Interviewer: What is the target, and where does the binder sit?

Designer: It is Mycoplasma SmpB, the SsrA-binding protein, which helps rescue stalled ribosomes. The binder, a nanobody, is modelled against a group of strands and the loops and helices beside them. Every structure and binding effect here is computed, and however believable, none is measured.

Interviewer: The target sequence is: MAKVIAKNPLARWNFDLLETYQAGLVLEGWEVKSIRQKKVDLRGAYCLFRKQELYVVNMHVDRYMNAEGNEKRDRKLLLKKQELRKLALSQKMRGLTIVPVTLTLSPRGLVKLTIALGRGKSKFDKREKIKERDQLRQNRSYF

The starting nanobody is: QVQLVESGGGLVQPGRSLRLSCAASGYTISGNLLAWYRQAPGKQRELVASILNADYTYYADSVKGRFTISRDNGKNTVYLQMNSLKPEDTAVYYCNVGALGYWGQGTQVTVSS

Co-folded model of the target and the binder:
Amino acid sequence: MAKVIAKNPLARWNFDLLETYQAGLVLEGWEVKSIRQKKVDLRGAYCLFRKQELYVVNMHVDRYMNAEGNEKRDRKLLLKKQELRKLALSQKMRGLTIVPVTLTLSPRGLVKLTIALGRGKSKFDKREKIKERDQLRQNRSYF
Amino acid sequence: QVQLVESGGGLVQPGRSLRLSCAASGYTISGNLLAWYRQAPGKQRELVASILNADYTYYADSVKGRFTISRDNGKNTVYLQMNSLKPEDTAVYYCNVGALGYWGQGTQVTVSS
């Protein structure tokens, strides 16, 4: 069973999440050690294409002891070529953002990132969902 | 076809201000994450600021308190207000919309005595 290392708490609040994919990451040794200690932050992170490869950007990994490195370096994601093509086409044709959702450690010790295609929510959409939820609660308590 | 056109760069003295603009065409920015990046000579492109909405913004530590990202969905434009400029801010600035693979030509900002 995979161990959850970090969740992006703002993903579902700010985006309507659609298709999801699981990706590997190209990591340095000190980054793997910090991730195993859950010293990572996904808030504000997103994915972008650079030269037909997908990268996660603005993902913070705390330095491990005396390691030298950029804590917020862009990190290449590892997906099948077919998945990359589908993501690129979906993003281009549908105008969606690719967002990281969950970082996990597999039972075999591999770091995996769940990413999703997402459409940004407006303040109005969030308000309408809150109103609808509150109205349903109120109707139940009426009786 | 999606086009992003950055403008507003220039040569300025330290302590001065510039306002960058990025006009998008062929693509609506509403509902999408907007970002400004910069790249200095010999360095990797770095995220400077991003905005989804008024409640969801990000700034790099090096620019926090000095730069402000904003958007005008009606004009399909994203802005970067850069105050108290430093020589370290010298770079080509690029905008990015929706994390698509589209980048404009960039706009040069040079901060020098």

With each chain numbered sequentially, rather than by an antibody scheme, what touches what?

Designer: In CDR1, the binder's Tyr27 and Gly31 hydrogen-bond to the target backbone, and its Leu33 meets target Tyr46. Framework Tyr37 hydrogen-bonds to that same tyrosine. CDR2 covers the area around target Leu10, Asn14 and Phe15, while CDR3 reaches target Tyr46, Leu48, Gln91 and Lys92. This design is the initial baseline.

Interviewer: What does swapping the binder's tyrosine 56 to tryptophan do?

Designer: It is expected to hurt, so the baseline stays. In CDR2, Tyr56 rests against target Leu10, Asn14 and Gly44. The mutant has no reliable placement, so its contacts are unknown. The larger ring may be hard to accommodate with the rest of the binder unchanged.

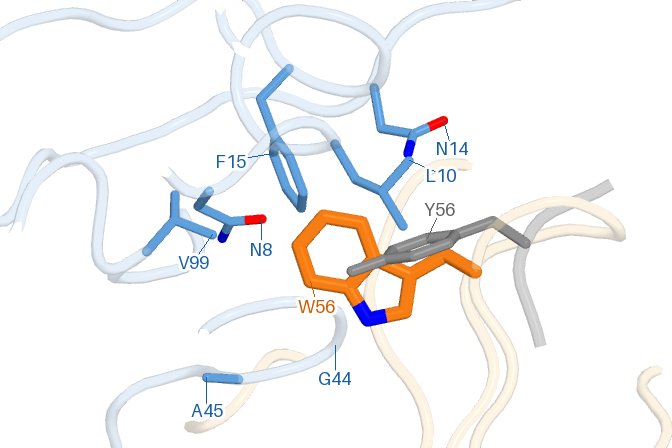
Tyrosine 56 to tryptophan, with the old side chain gray, the new one orange, and target residues including Leu10, Asn14 and Gly44 blue. In every panel, a dashed line is a polar contact in that particular model; the description keeps to bonds found in a majority of the models.

Interviewer: And tyrosine 56 to tryptophan together with glycine 98 to asparagine?

Designer: The predicted effect is positive, and both swaps enter the baseline. Trp56 keeps the tyrosine's neighbors and adds target Phe15, a natural partner for a broad aromatic ring. In CDR3, Gly98 only grazes the target, whereas Asn98 hydrogen-bonds to target Thr97 and the backbone of Gly95. Binder Gly31 loses its bond to target Gly120. Since tryptophan alone fares worse, Asn98 makes the difference in this pairing, perhaps by anchoring CDR3.

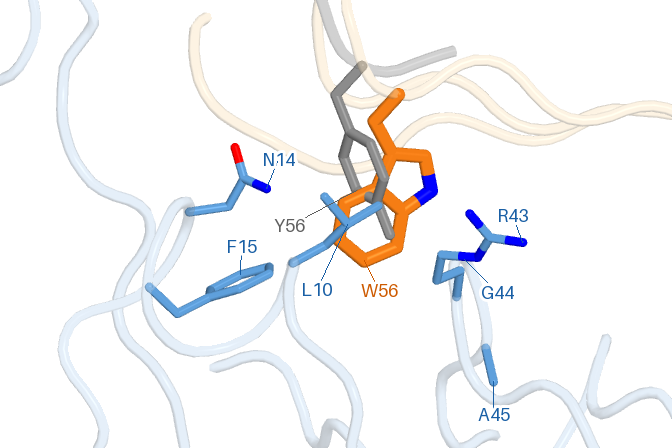
Tyrosine 56 to tryptophan, near target Leu10, Asn14, Phe15 and Gly44.

Interviewer: What about tryptophan 56 to methionine with alanine 99 to tyrosine?

Designer: That mutant is expected to be a much weaker binder. In the baseline, Ala99 of CDR3 fits against target Tyr46 and Leu48, and its backbone bonds to target Gln91. The mutant cannot be placed with confidence. Tyrosine may crowd that spot, and methionine lacks Trp56's flat face, but the effects cannot be separated.

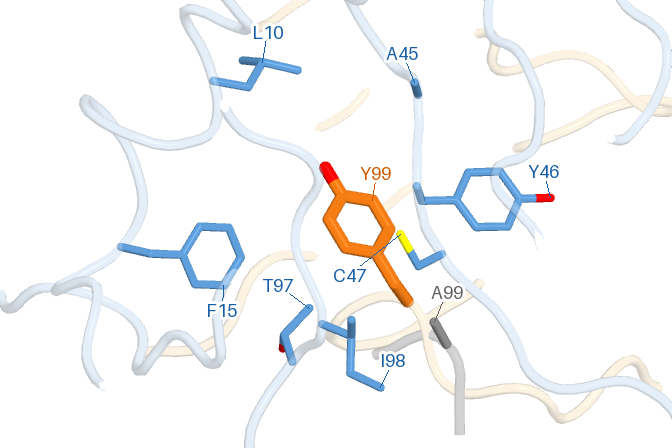
Alanine 99 to tyrosine, with target Tyr46, Cys47 and Thr97.

Interviewer: How does leucine 52 to tyrosine fare with tyrosine 102 to leucine?

Designer: The pair is predicted to be strongly deleterious. Leu52 in CDR2 lies against target Asn14 and Phe15, and Tyr102 in CDR3 against target Lys92. No dependable arrangement emerges afterward. Extra bulk at the first position or a lost ring at the second could be responsible.

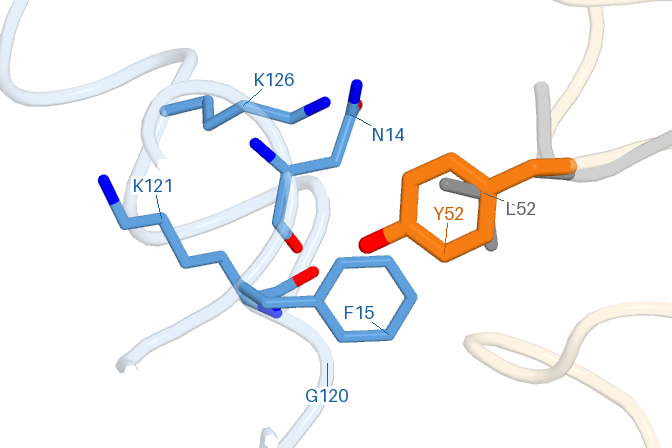
Leucine 52 to tyrosine, laid onto the baseline's pose near target Asn14, Phe15 and Gly120.

Interviewer: And leucine 52 to proline, again with tyrosine 102 to leucine?

Designer: This is also expected to hurt badly. The same baseline contacts are at stake, and the new ones are uncertain. Proline could distort CDR2, but both mutants share Leu102, so position 52 cannot take the blame alone.

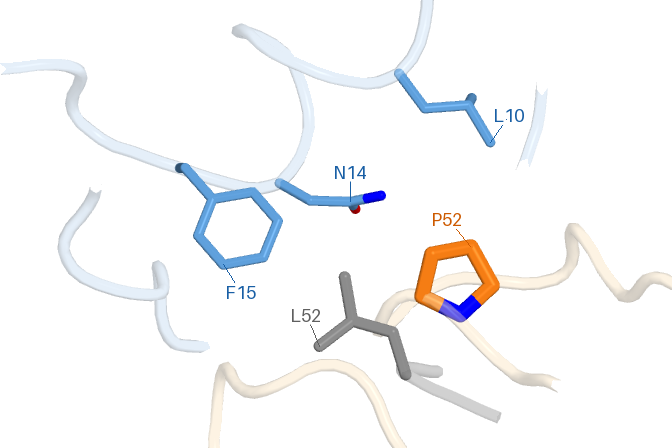
Leucine 52 to proline, beside target Leu10, Asn14 and Phe15.

Interviewer: What happens with alanine 35 to isoleucine?

Designer: The predicted effect is strongly negative. Ala35 in CDR1 just brushes target Tyr46, and the mutant has no trustworthy fit. A light contact need not mean spare room, and a branched side chain may be too large here.

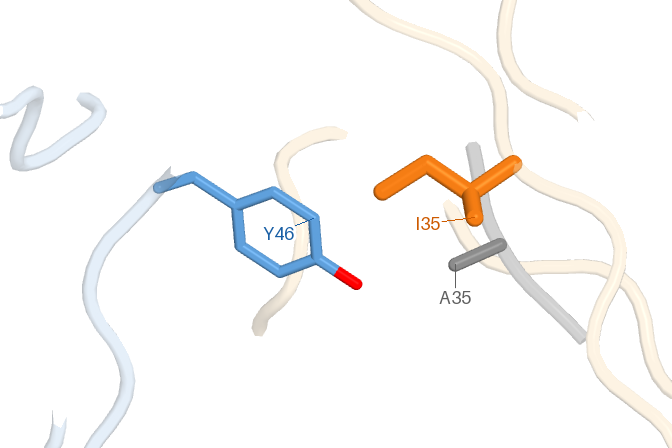
Alanine 35 to isoleucine, beside target Tyr46.

Interviewer: What about asparagine 53 to serine?

Designer: It is expected to give a far weaker binder. Asn53 in CDR2 hydrogen-bonds to target Asn14. The mutant's position is unresolved, but serine, although polar, may be too short to keep that bond.

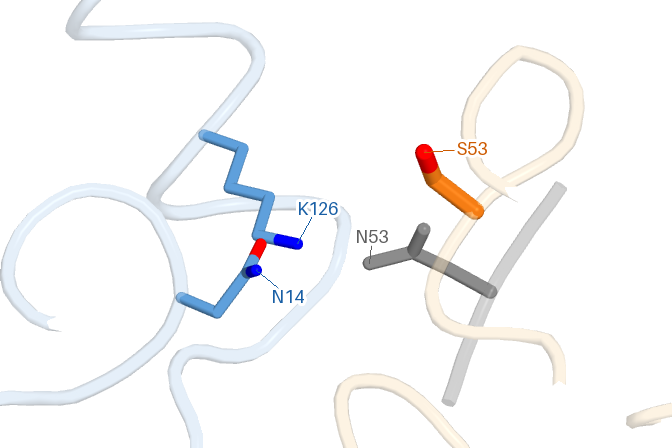
Asparagine 53 to serine, with target Asn14 and Lys126.

Interviewer: And asparagine 53 to tyrosine?

Designer: That is predicted to be highly deleterious too, again without a credible complex. With both a smaller and a larger hydroxyl-bearing residue disfavored, the bond to target Asn14 plausibly depends on the amide's reach and geometry.

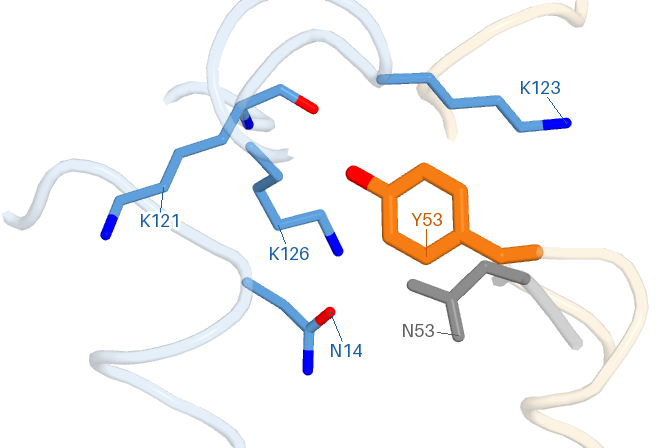
Asparagine 53 to tyrosine, laid onto the baseline's pose near target Asn14, Lys121, Lys123 and Lys126.

Interviewer: What comes of leucine 52 to isoleucine with leucine 100 to proline?

Designer: They are expected to hurt greatly. Baseline Leu52 meets target Asn14 and Phe15, while Leu100 in CDR3 leans on target Gln91. The mutant's contacts cannot be trusted. Isoleucine branches closer to the backbone, and proline restricts it and removes its hydrogen-bond donor. Either could matter.

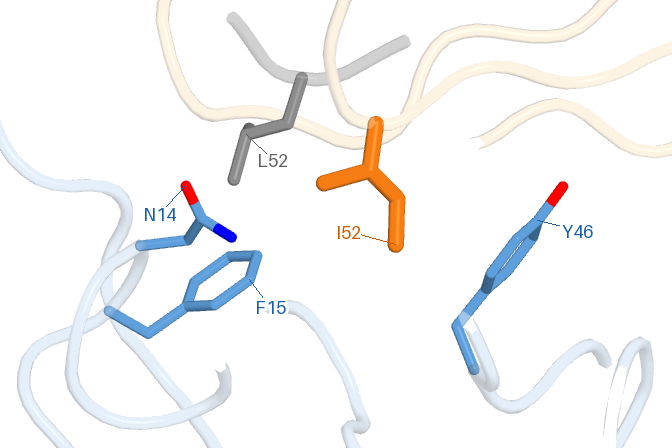
Leucine 52 to isoleucine, with target Asn14, Phe15 and Tyr46.

Interviewer: How about serine 50 to arginine?

Designer: Its predicted effect is sharply negative. Ser50 in CDR2 makes only glancing contact with target Tyr46, and the mutant finds no convincing orientation. A long, charged side chain may lack both room and a partner there.

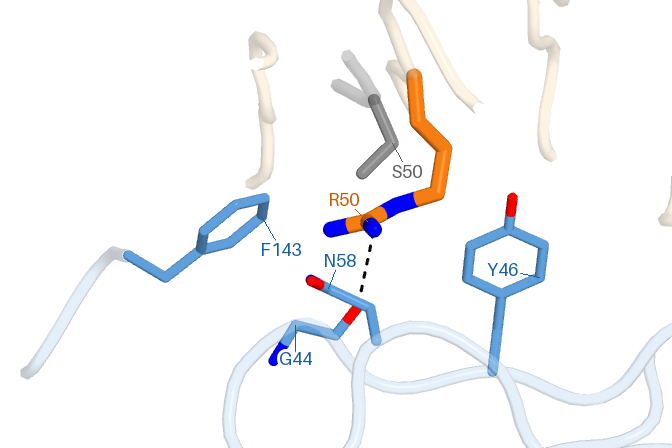
Serine 50 to arginine, near target Gly44, Tyr46 and Asn58.

Interviewer: What does tyrosine 58 to phenylalanine do?

Designer: It is expected to help, and joins the baseline. Tyr58 in CDR2 starts out by target Asn58 and Lys72, but going into this swap it lies against target Arg43 and Gly44. Phe58 keeps those two and adds target Leu10, while binder Trp56 gains target Ala45. Dropping the hydroxyl may let the ring settle nearer the nonpolar leucine.

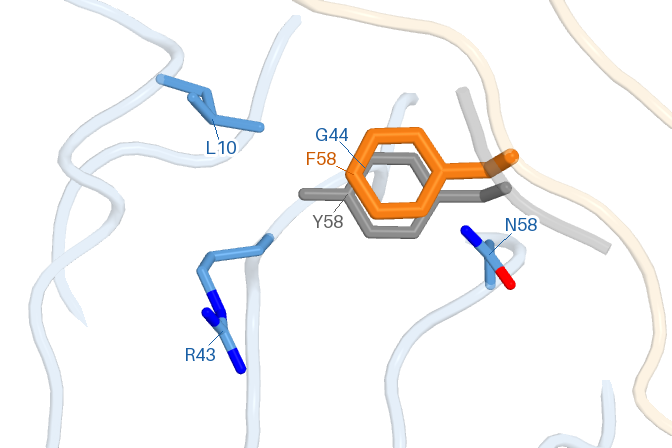
Tyrosine 58 to phenylalanine, with target Leu10, Arg43, Gly44 and Asn58.

Interviewer: And leucine 100 to glycine?

Designer: This mutant is expected to be a stronger binder and becomes the baseline. Leucine's packing against target Gln91 gives way to a hydrogen bond between the two backbones. Binder Asn98 loses its bond to target Thr97 but gains contact with target Tyr46 and a bond to the backbone of Cys47. There are apparent costs: binder Ala99 leaves target Tyr46, binder Asp55 loses a bond to target Trp13, and binder Lys64 approaches the similarly charged target Lys72. Glycine's flexibility may let CDR3 seat itself well enough to outweigh these.

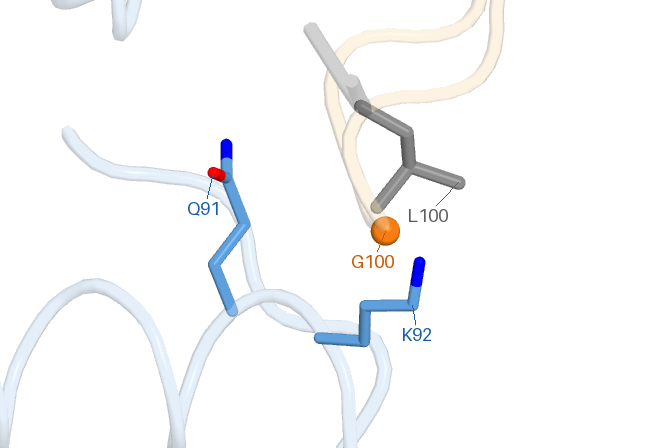
Leucine 100 to glycine, near target Gln91 and Lys92, with the old binder laid onto the new pose.

Interviewer: What about phenylalanine 58 to tryptophan with tyrosine 102 to arginine?

Designer: Together they are predicted to be severely deleterious. Phe58 sits against target Leu10, Arg43 and Gly44, while binder Tyr102 now only skims target Lys92. The mutant has no well-defined placement. Tryptophan may be too big, or arginine may repel the lysine, and neither swap is isolated.

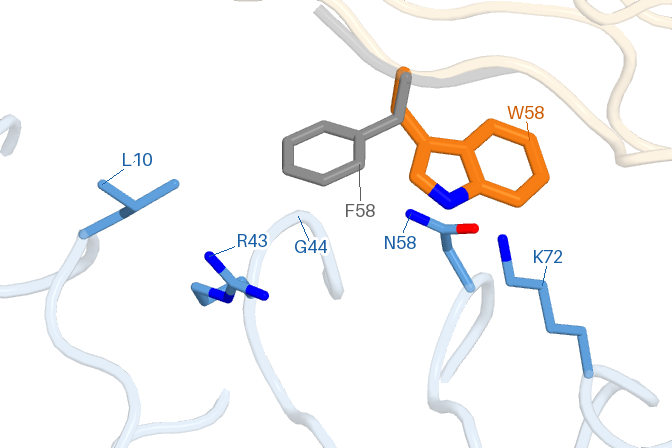
Phenylalanine 58 to tryptophan, laid onto the baseline's pose near target Leu10, Arg43 and Gly44.

Interviewer: How does aspartate 55 to arginine fare?

Designer: It is predicted to be beneficial and is carried forward. Asp55 in CDR2 lightly touches target Leu10 and Trp13, and Arg55 merely brushes that leucine. These contacts do not explain why reversing the charge is favored.

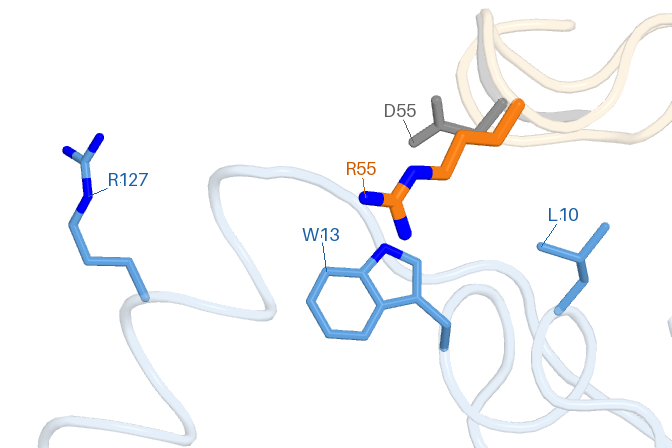
Aspartate 55 to arginine, with target Leu10, Trp13 and Arg127.

Interviewer: And asparagine 98 to aspartate?

Designer: That is expected to hurt a great deal. Asn98 rests on target Tyr46, bonds to the backbone of target Cys47, and uses its own backbone to bond to target Gln91. Asp98 retains only a faint contact with the tyrosine. The binder shifts, and its Arg45, Leu47 and Phe58 lose contacts with target Arg50, Tyr46 and Leu10, respectively. Aspartate has a similar shape, but its charged side chain cannot donate a hydrogen bond, which may unseat CDR3.

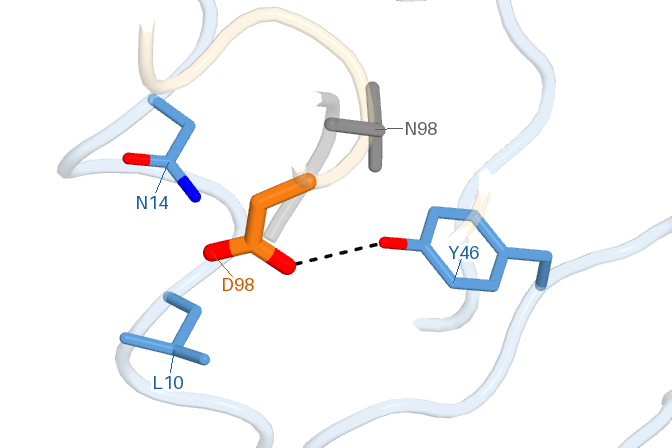
Asparagine 98 to aspartate, with target Leu10, Asn14 and Tyr46, and the old binder laid onto the new pose.

Interviewer: Which design comes out best overall?

Designer: The one carrying Arg55, Trp56, Phe58, Asn98 and Gly100. It is expected to be a much stronger binder than the start, and its interface is confidently modelled.

Its sequence is: QVQLVESGGGLVQPGRSLRLSCAASGYTISGNLLAWYRQAPGKQRELVASILNARWTFYADSVKGRFTISRDNGKNTVYLQMNSLKPEDTAVYYCNVNAGGYWGQGTQVTVSS

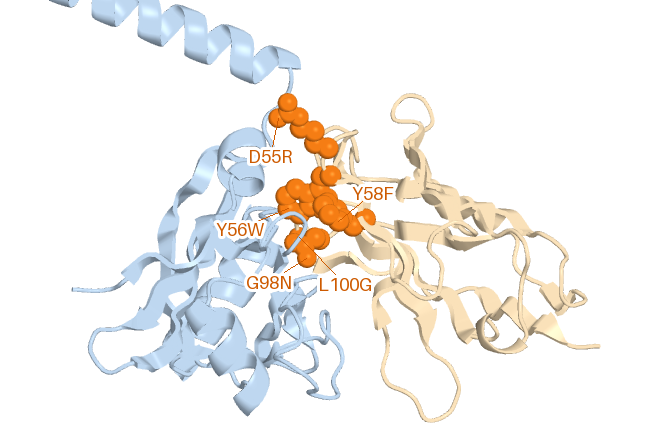
The final complex, with the target pale blue, the binder pale orange, and side chains that differ from the start as orange spheres.

Interviewer: So what does this target want from a binder?

Designer: The predictions favor aromatic cover around target Leu10, Phe15 and Gly44, supplied by binder Phe58 and Trp56, the latter in company with Asn98. They favor amides at binder positions 53 and 98, bonding to target Asn14 and the Cys47 backbone, and glycine at 100, pairing with the backbone of target Gln91 and Leu96. Binder Leu33, Tyr37 and Leu47 surround target Tyr46, and arginine is preferred to aspartate at binder position 55 for unclear reasons.

They disfavor bulky replacements at binder positions 35 and 50, beside that tyrosine, and a negative charge at 98. Binder Leu52, Ala99 and Tyr102 look safest left alone, although that evidence comes only from paired swaps.